# Substitutions in a minibinder against a DUF3329 domain-containing protein

The starting design was a 94-residue helical minibinder, set against a DUF3329 domain-containing protein from Paracoccaceae mainly through its second and third helices.

Target: MQILDPFHPMFERPVTRLLTTVLPILWSGLEFFVFNAPLWGAVFLVAGLYAGYMLYIVRPKGPDGGK

Starting design: SAEEIAAILLERIAEKLDKIREILARMGESAEPFEKFVEMMFKLFYIGEEYAEEKGESVEEPIVRGLMFLDIWLSLQLADVEAEEEEERRKALN

Predicted starting complex, target first:
Amino acid sequence: MQILDPFHPMFERPVTRLLTTVLPILWSGLEFFVFNAPLWGAVFLVAGLYAGYMLYIVRPKGPDGGK
Amino acid sequence: SAEEIAAILLERIAEKLDKIREILARMGESAEPFEKFVEMMFKLFYIGEEYAEEKGESVEEPIVRGLMFLDIWLSLQLADVEAEEEEERRKALN
């Protein structure tokens, strides 16, 4: 089950990767510390960490094998 | 009301996805990753809503905030996609 395809050409662009990873993490901070909503902070944190893992760890290893 | 705000945000989200899809199609690319991210967030919102309801907590306000996040995220992505298309057009003129 793969919700994000890290090998999609749009993720070759660093802006797309950063917005998909960093913005949810920043929003998580708002939920935790401004809105005092730990549940919703966790929701956005999971989303951002998942995207970061897929886009910055899985993507470089690639289906192309050992780069 | 929260319901009215959510409806407005959902419409804005759909419009921005459509614009992204149109621009990417002109460049020969798919909007699937943007659509899948939105779909993932809706699934996470659903899970959070069920958990909040089980705890007797409010769900309307947090969902509106989540839709605001998606609207902002799509606005930034749309701006980036528009900039990419503009750059490609400039290169074609040279």

Binder helix 2 ran from the target's N-terminal region to its L39–Y50 stretch, while helix 3 followed target R13–W40. The interface was largely hydrophobic, with salt bridges to target R13 and E31. All structures and binding effects here were computed, not measured. Each trial was compared with the baseline, the best design up to then, which changed only where stated.

## Trial 1: Y51Q + A52P + L76I

Binder Y51 packed against target L39, A52 grazed target L39 and W40, and L76 contacted target L19. Predicted affinity decreased. Q51 and I76 kept their partners, but the pose shifted and contacts with target M10 were lost. Proline may have distorted helix 2, although its effect was not isolated.

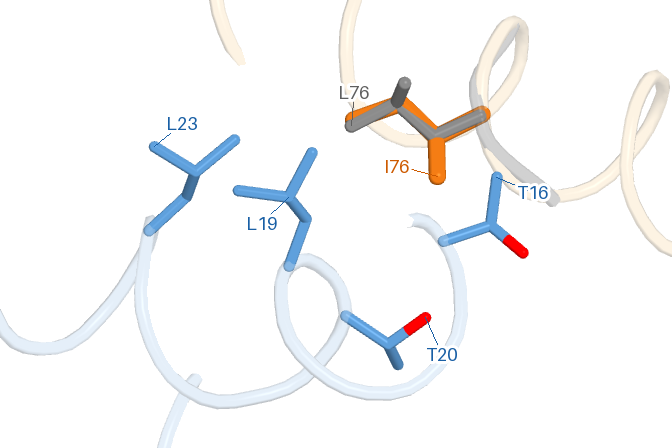
L76I near target T16, L19, T20 and L23, with the old binder overlaid on the new pose (old side chain gray, new orange, target blue). Only one of the repeated predictions is pictured each time, with dashes for its possible hydrogen bonds; the text counts only contacts that most of the models share.

## Trial 2: M40L

Binder M40 lay against target I3, A47 and Y50. Leucine left predicted affinity essentially unchanged. It lost target A47 but kept I3 and Y50, apparently enough hydrophobic contact to substitute.

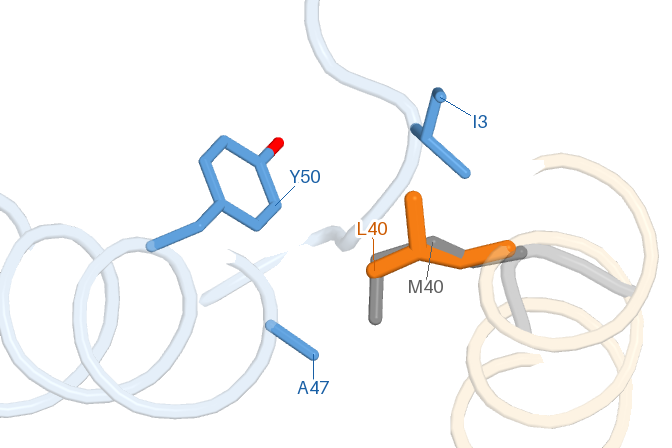
M40L with target I3, A47 and Y50.

## Trial 3: L44I

Binder L44 rested on target A47. The substitution was predicted to weaken binding. I44 only brushed target V43, and more distant contacts loosened, suggesting that branching near the backbone fitted poorly.

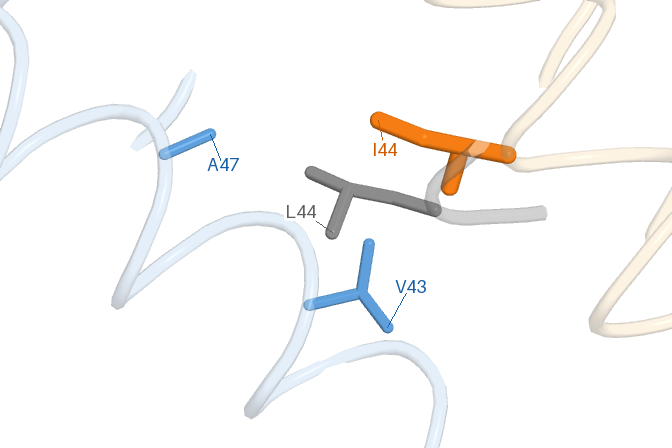
L44I with target V43 and A47.

## Trial 4: M40I + G48V + F69L

Binder M40 contacted target I3, A47 and Y50, G48 skimmed target L39 and W40, and F69 sat among target L23, P24, W27 and F44. Predicted affinity fell sharply. No reliable pose emerged, leaving the loss of the aromatic ring as just one possible cause.

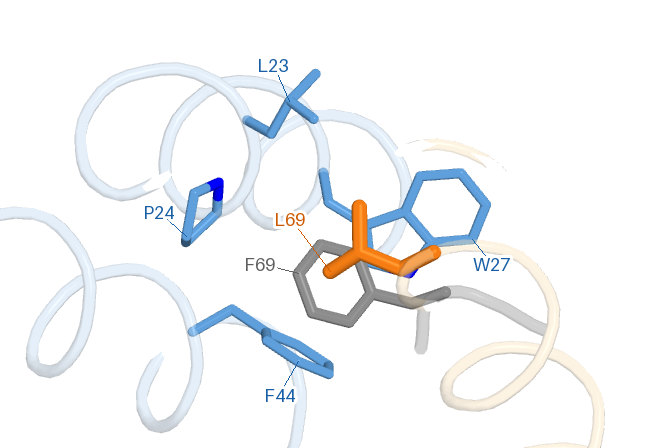
F69L with target L23, P24, W27 and F44.

## Trial 5: Q77R

Binder Q77 packed against target T16 and L19 and hydrogen-bonded to target T20. Arginine was predicted to diminish binding. Its placement was uncertain, but a long, charged side chain probably suited this neutral site poorly.

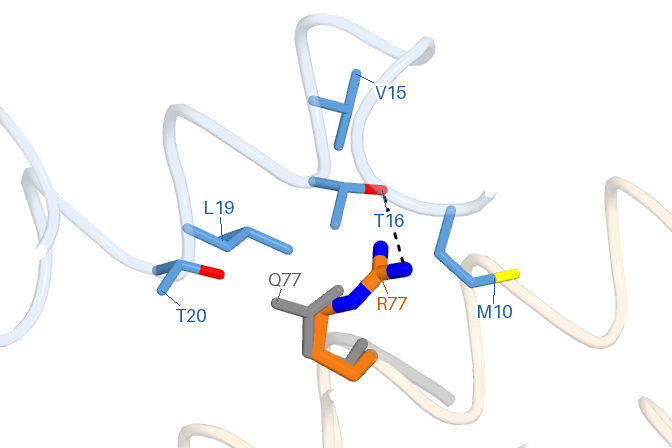
Q77R with target M10, V15, T16, L19 and T20.

## Trial 6: L76D

Binder L76 contacted target L19. With aspartate, predicted affinity decreased. D76 made only marginal contact, and binder W73 also lost its packing on target L19, consistent with a charge disrupting a hydrophobic patch.

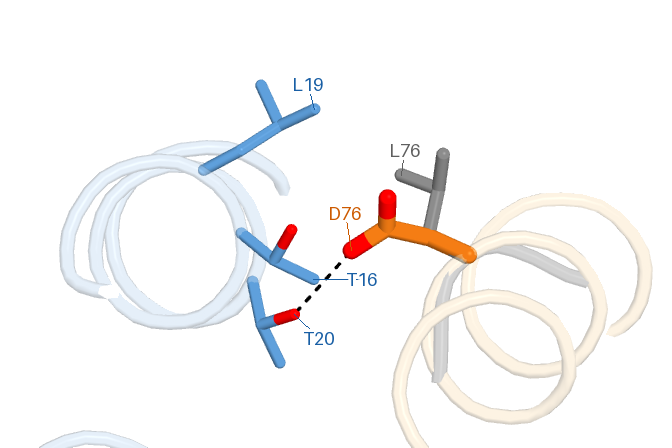
L76D near target T16, L19 and T20, with the old binder overlaid on the new pose.

## Trial 7: M40F + G48H + V81S

Binder M40 met target I3, A47 and Y50; G48 lightly touched target L39 and W40, and V81 target M10 and R13. The combination was predicted to weaken binding. Crowding by the new rings was plausible, but no dependable pose was available to show it.

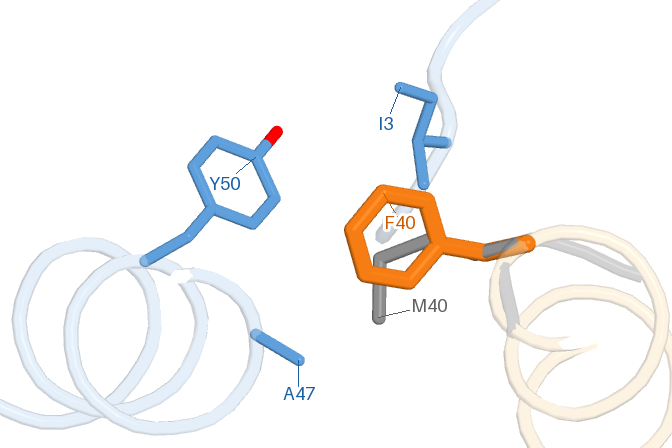
M40F with target I3, A47 and Y50.

## Trial 8: W73Y

Binder W73 packed against target L19, T20 and L23 and hydrogen-bonded to the L19 backbone. Tyrosine was predicted to strengthen binding greatly and entered the baseline. Y73 kept the packing and hydrogen-bonded to target T20 instead. Binder F37 gained target P24, and Q77 bonded to the target T16 backbone, suggesting that the smaller ring allowed closer seating.

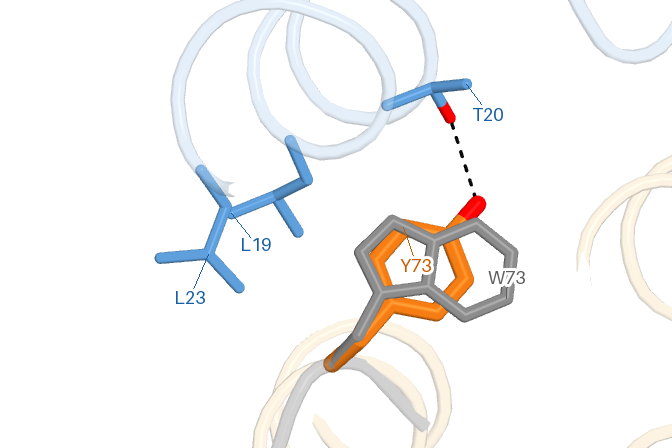
W73Y with target L19, T20 and L23.

## Trial 9: E49A

Binder E49 grazed target W40. Predicted affinity stayed about the same. A49 was equally peripheral, so the glutamate probably contributed little.

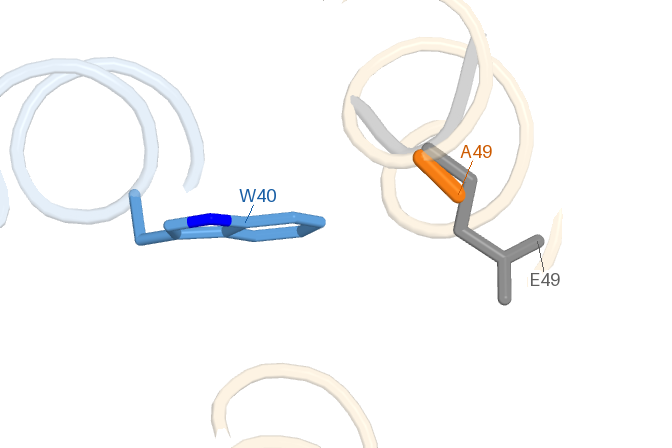
E49A with target W40.

## Trial 10: L24A + E49T + V81E

Binder L24 packed against target M10, while E49 and V81 skimmed target W40 and R13, respectively. Predicted affinity declined. T49 packed on target W40, and E81 contacted target M10 and formed a salt bridge with R13. However, A24 withdrew from target M10 and binder I63 lost target W40; these mixed changes identified no single cause.

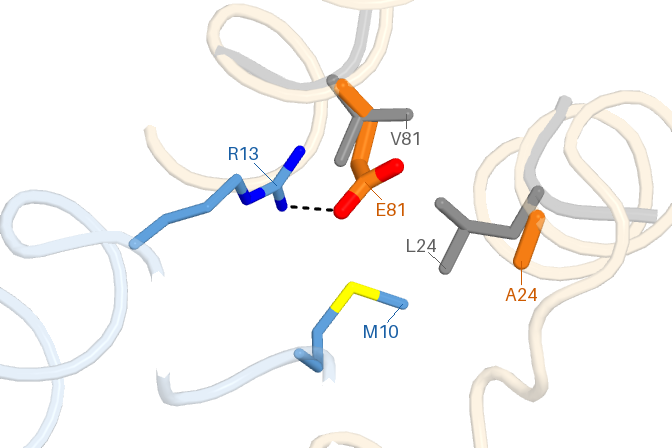
V81E and L24A with target M10 and R13.

## Trial 11: S30T + K36S + V81L

Contacts here were faint: binder S30 with target H8 and M10, K36 with target Q2, I3 and L4, and V81 with target R13. The set was predicted to boost binding and was carried forward. T30 hydrogen-bonded to target H8 and S36 to the target L4 backbone, while L81 remained marginal. Short hydroxyl side chains may have secured the target's N-terminal loop, though none was tested alone.

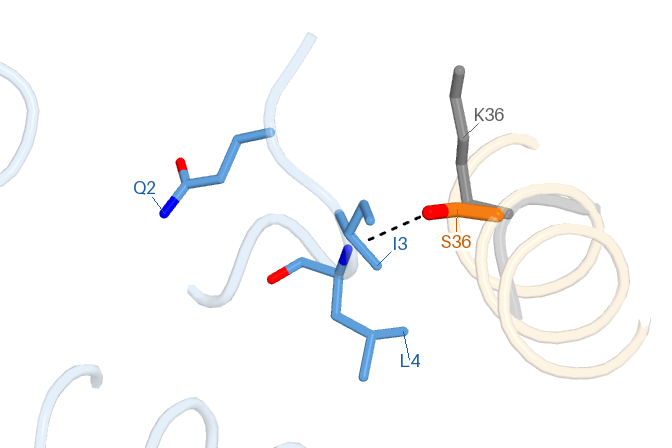
K36S with target Q2, I3 and L4.

## Trial 12: E3A + E29V + D80Y

Binder E3 had no stable contact, E29 lay against target P9 and M10, and D80 touched target V15 and formed a salt bridge with R13. Predicted affinity held roughly steady. A3 stayed uninvolved, V29 met target H8 and P9, and Y80 packed on target R13 and V15, perhaps offsetting the lost salt bridge.

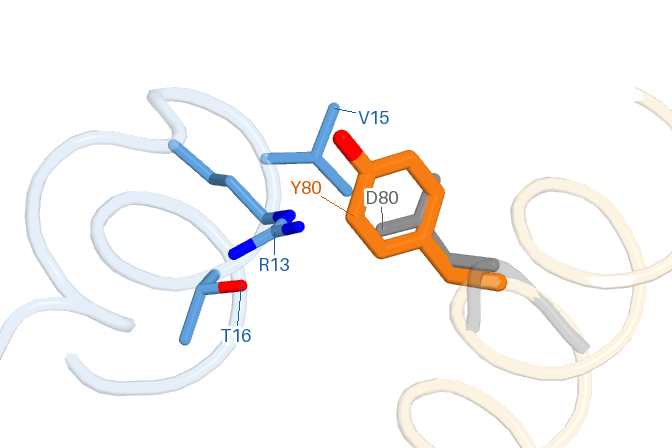
D80Y with target R13, V15 and T16.

## Trial 13: P33S + E39H + G48R

Binder P33 nestled against target H8, M10 and F11, E39 brushed target M1, and G48 skimmed target L39, W40 and V43. These substitutions were predicted to diminish binding substantially. The pose shifted, S33 retained only target H8, and H39 made no lasting contact. R48 formed a salt bridge with target E31, but its bulk may have displaced the binder.

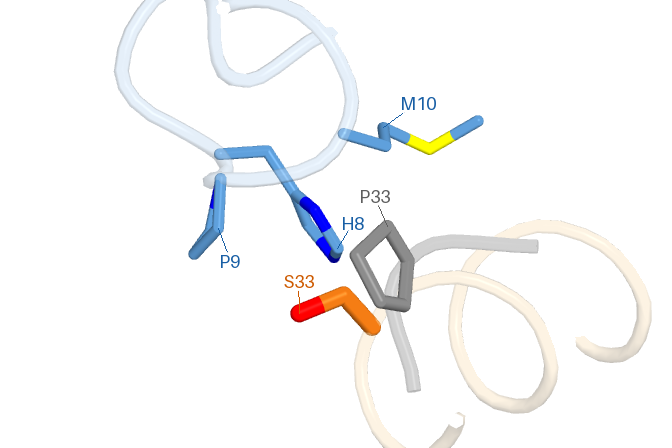
P33S near target H8, P9 and M10, with the old binder overlaid on the new pose.

## Trial 14: F37W + E49K + L76I

Binder F37 contacted target L4, T20 and P24, E49 grazed target W40, and L76 met target L19 and L23. A large decrease in predicted affinity followed. W37 lost target P24, I76 lost target L23, and K49 remained peripheral. Altered hydrophobic shapes probably spoiled the fit.

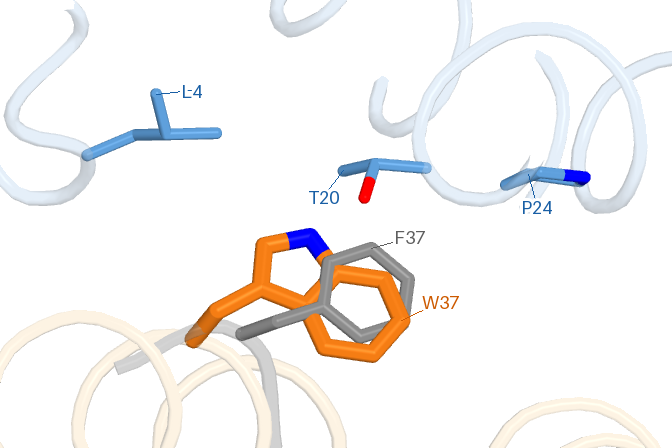
F37W with target L4, T20 and P24.

## Trial 15: F37Y

Binder F37 bridged target L4, T20 and P24. Adding a hydroxyl was predicted to weaken binding. Y37 kept only target T20, and binder S36 lost its bond to target L4. As with tryptophan, the site seemed to accommodate a larger, more polar ring poorly.

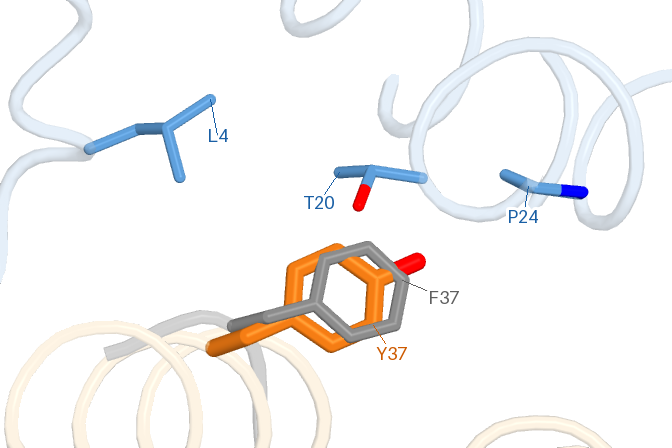
F37Y with target L4, T20 and P24.

## Trial 16: E29R + M40V + F45Y

Binder E29 touched target P9 and M10, M40 target I3, A47 and Y50, and F45 target F44. Predicted affinity dropped markedly. Although Y45 added target W40 and V43, V40 reached only target I3, and R29 lay near target R13. Lost packing and charge repulsion may both have contributed.

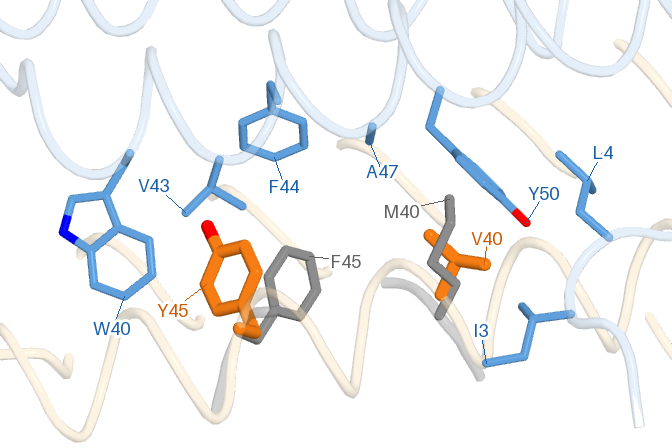
F45Y and M40V with target I3, L4, W40, V43, F44, A47 and Y50.

## Trial 17: E29I + M41F + A52W

Binder E29 contacted target P9 and M10, M41 packed on target F44 and A47, and A52 brushed target L39 and W40. The combination was predicted to weaken binding severely. I29 lost target M10, F41 kept its partners, and W52 pressed against target L39 and W40. The added bulk may have levered helix 2 away, since binder S36, F37 and M40 also lost contacts.

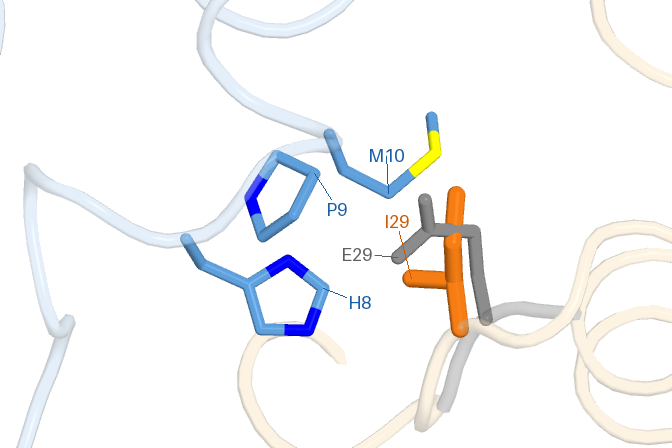
E29I with target H8, P9 and M10.

## Trial 18: L24A + G48A + D80H

Binder L24 packed on target M10, G48 skimmed target L39, W40 and V43, and D80 contacted target V15 and paired with R13. Predicted affinity increased, and the set was retained. A48 packed on target L39 and W40, plausibly filling a small gap while stabilizing the helix. H80 lay against target R13 and V15, and binder E29 gained a salt bridge with R13. A24 again lost most contact with target M10, so that loss was evidently tolerable here.

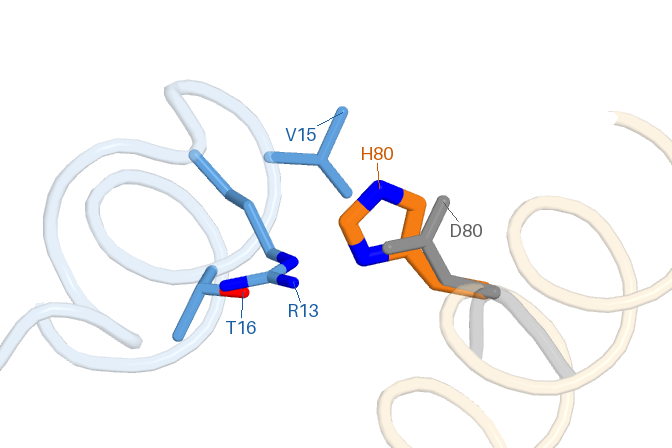
D80H with target R13, V15 and T16.

## The final design

The best design carried L24A + S30T + K36S + G48A + W73Y + D80H + V81L. Its interface was confidently modelled, and its predicted affinity far exceeded that of the start.

Final design: SAEEIAAILLERIAEKLDKIREIAARMGETAEPFESFVEMMFKLFYIAEEYAEEKGESVEEPIVRGLMFLDIYLSLQLAHLEAEEEEERRKALN

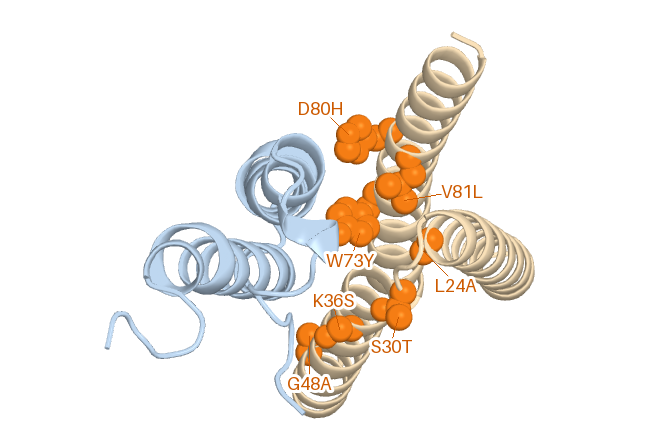
The final complex, with the target pale blue, the binder pale orange and side chains differing from the start as orange spheres.

## What the predictions favor

The predictions favored closely fitted hydrophobic side chains along both helices. Binder F37, F69 and L76 covered the target's L19–W27 face, while P33 and F34 held target M10. Binder M40 (or leucine), M41, L44 and F45 covered target V43–Y50. The clearest single gain in predicted affinity came from tyrosine at binder position 73, which joined Q77 in hydrogen-bonding to target T20.

Evidence from combined substitutions favored small hydroxyl residues at binder positions 30 and 36 for the target's N-terminal loop, and alanine at 48 beside target L39 and W40. Binder E29 and E84 complemented target R13, and binder R65 paired with target E31; position 80 did not need to be acidic.

Single substitutions argued against tyrosine at binder position 37, isoleucine at 44, aspartate at 76 and arginine at 77. Residues larger than alanine at 48 and arginine at 29 were also disfavored, though only in combinations. Additional contacts alone did not ensure higher predicted affinity when existing packing was disturbed.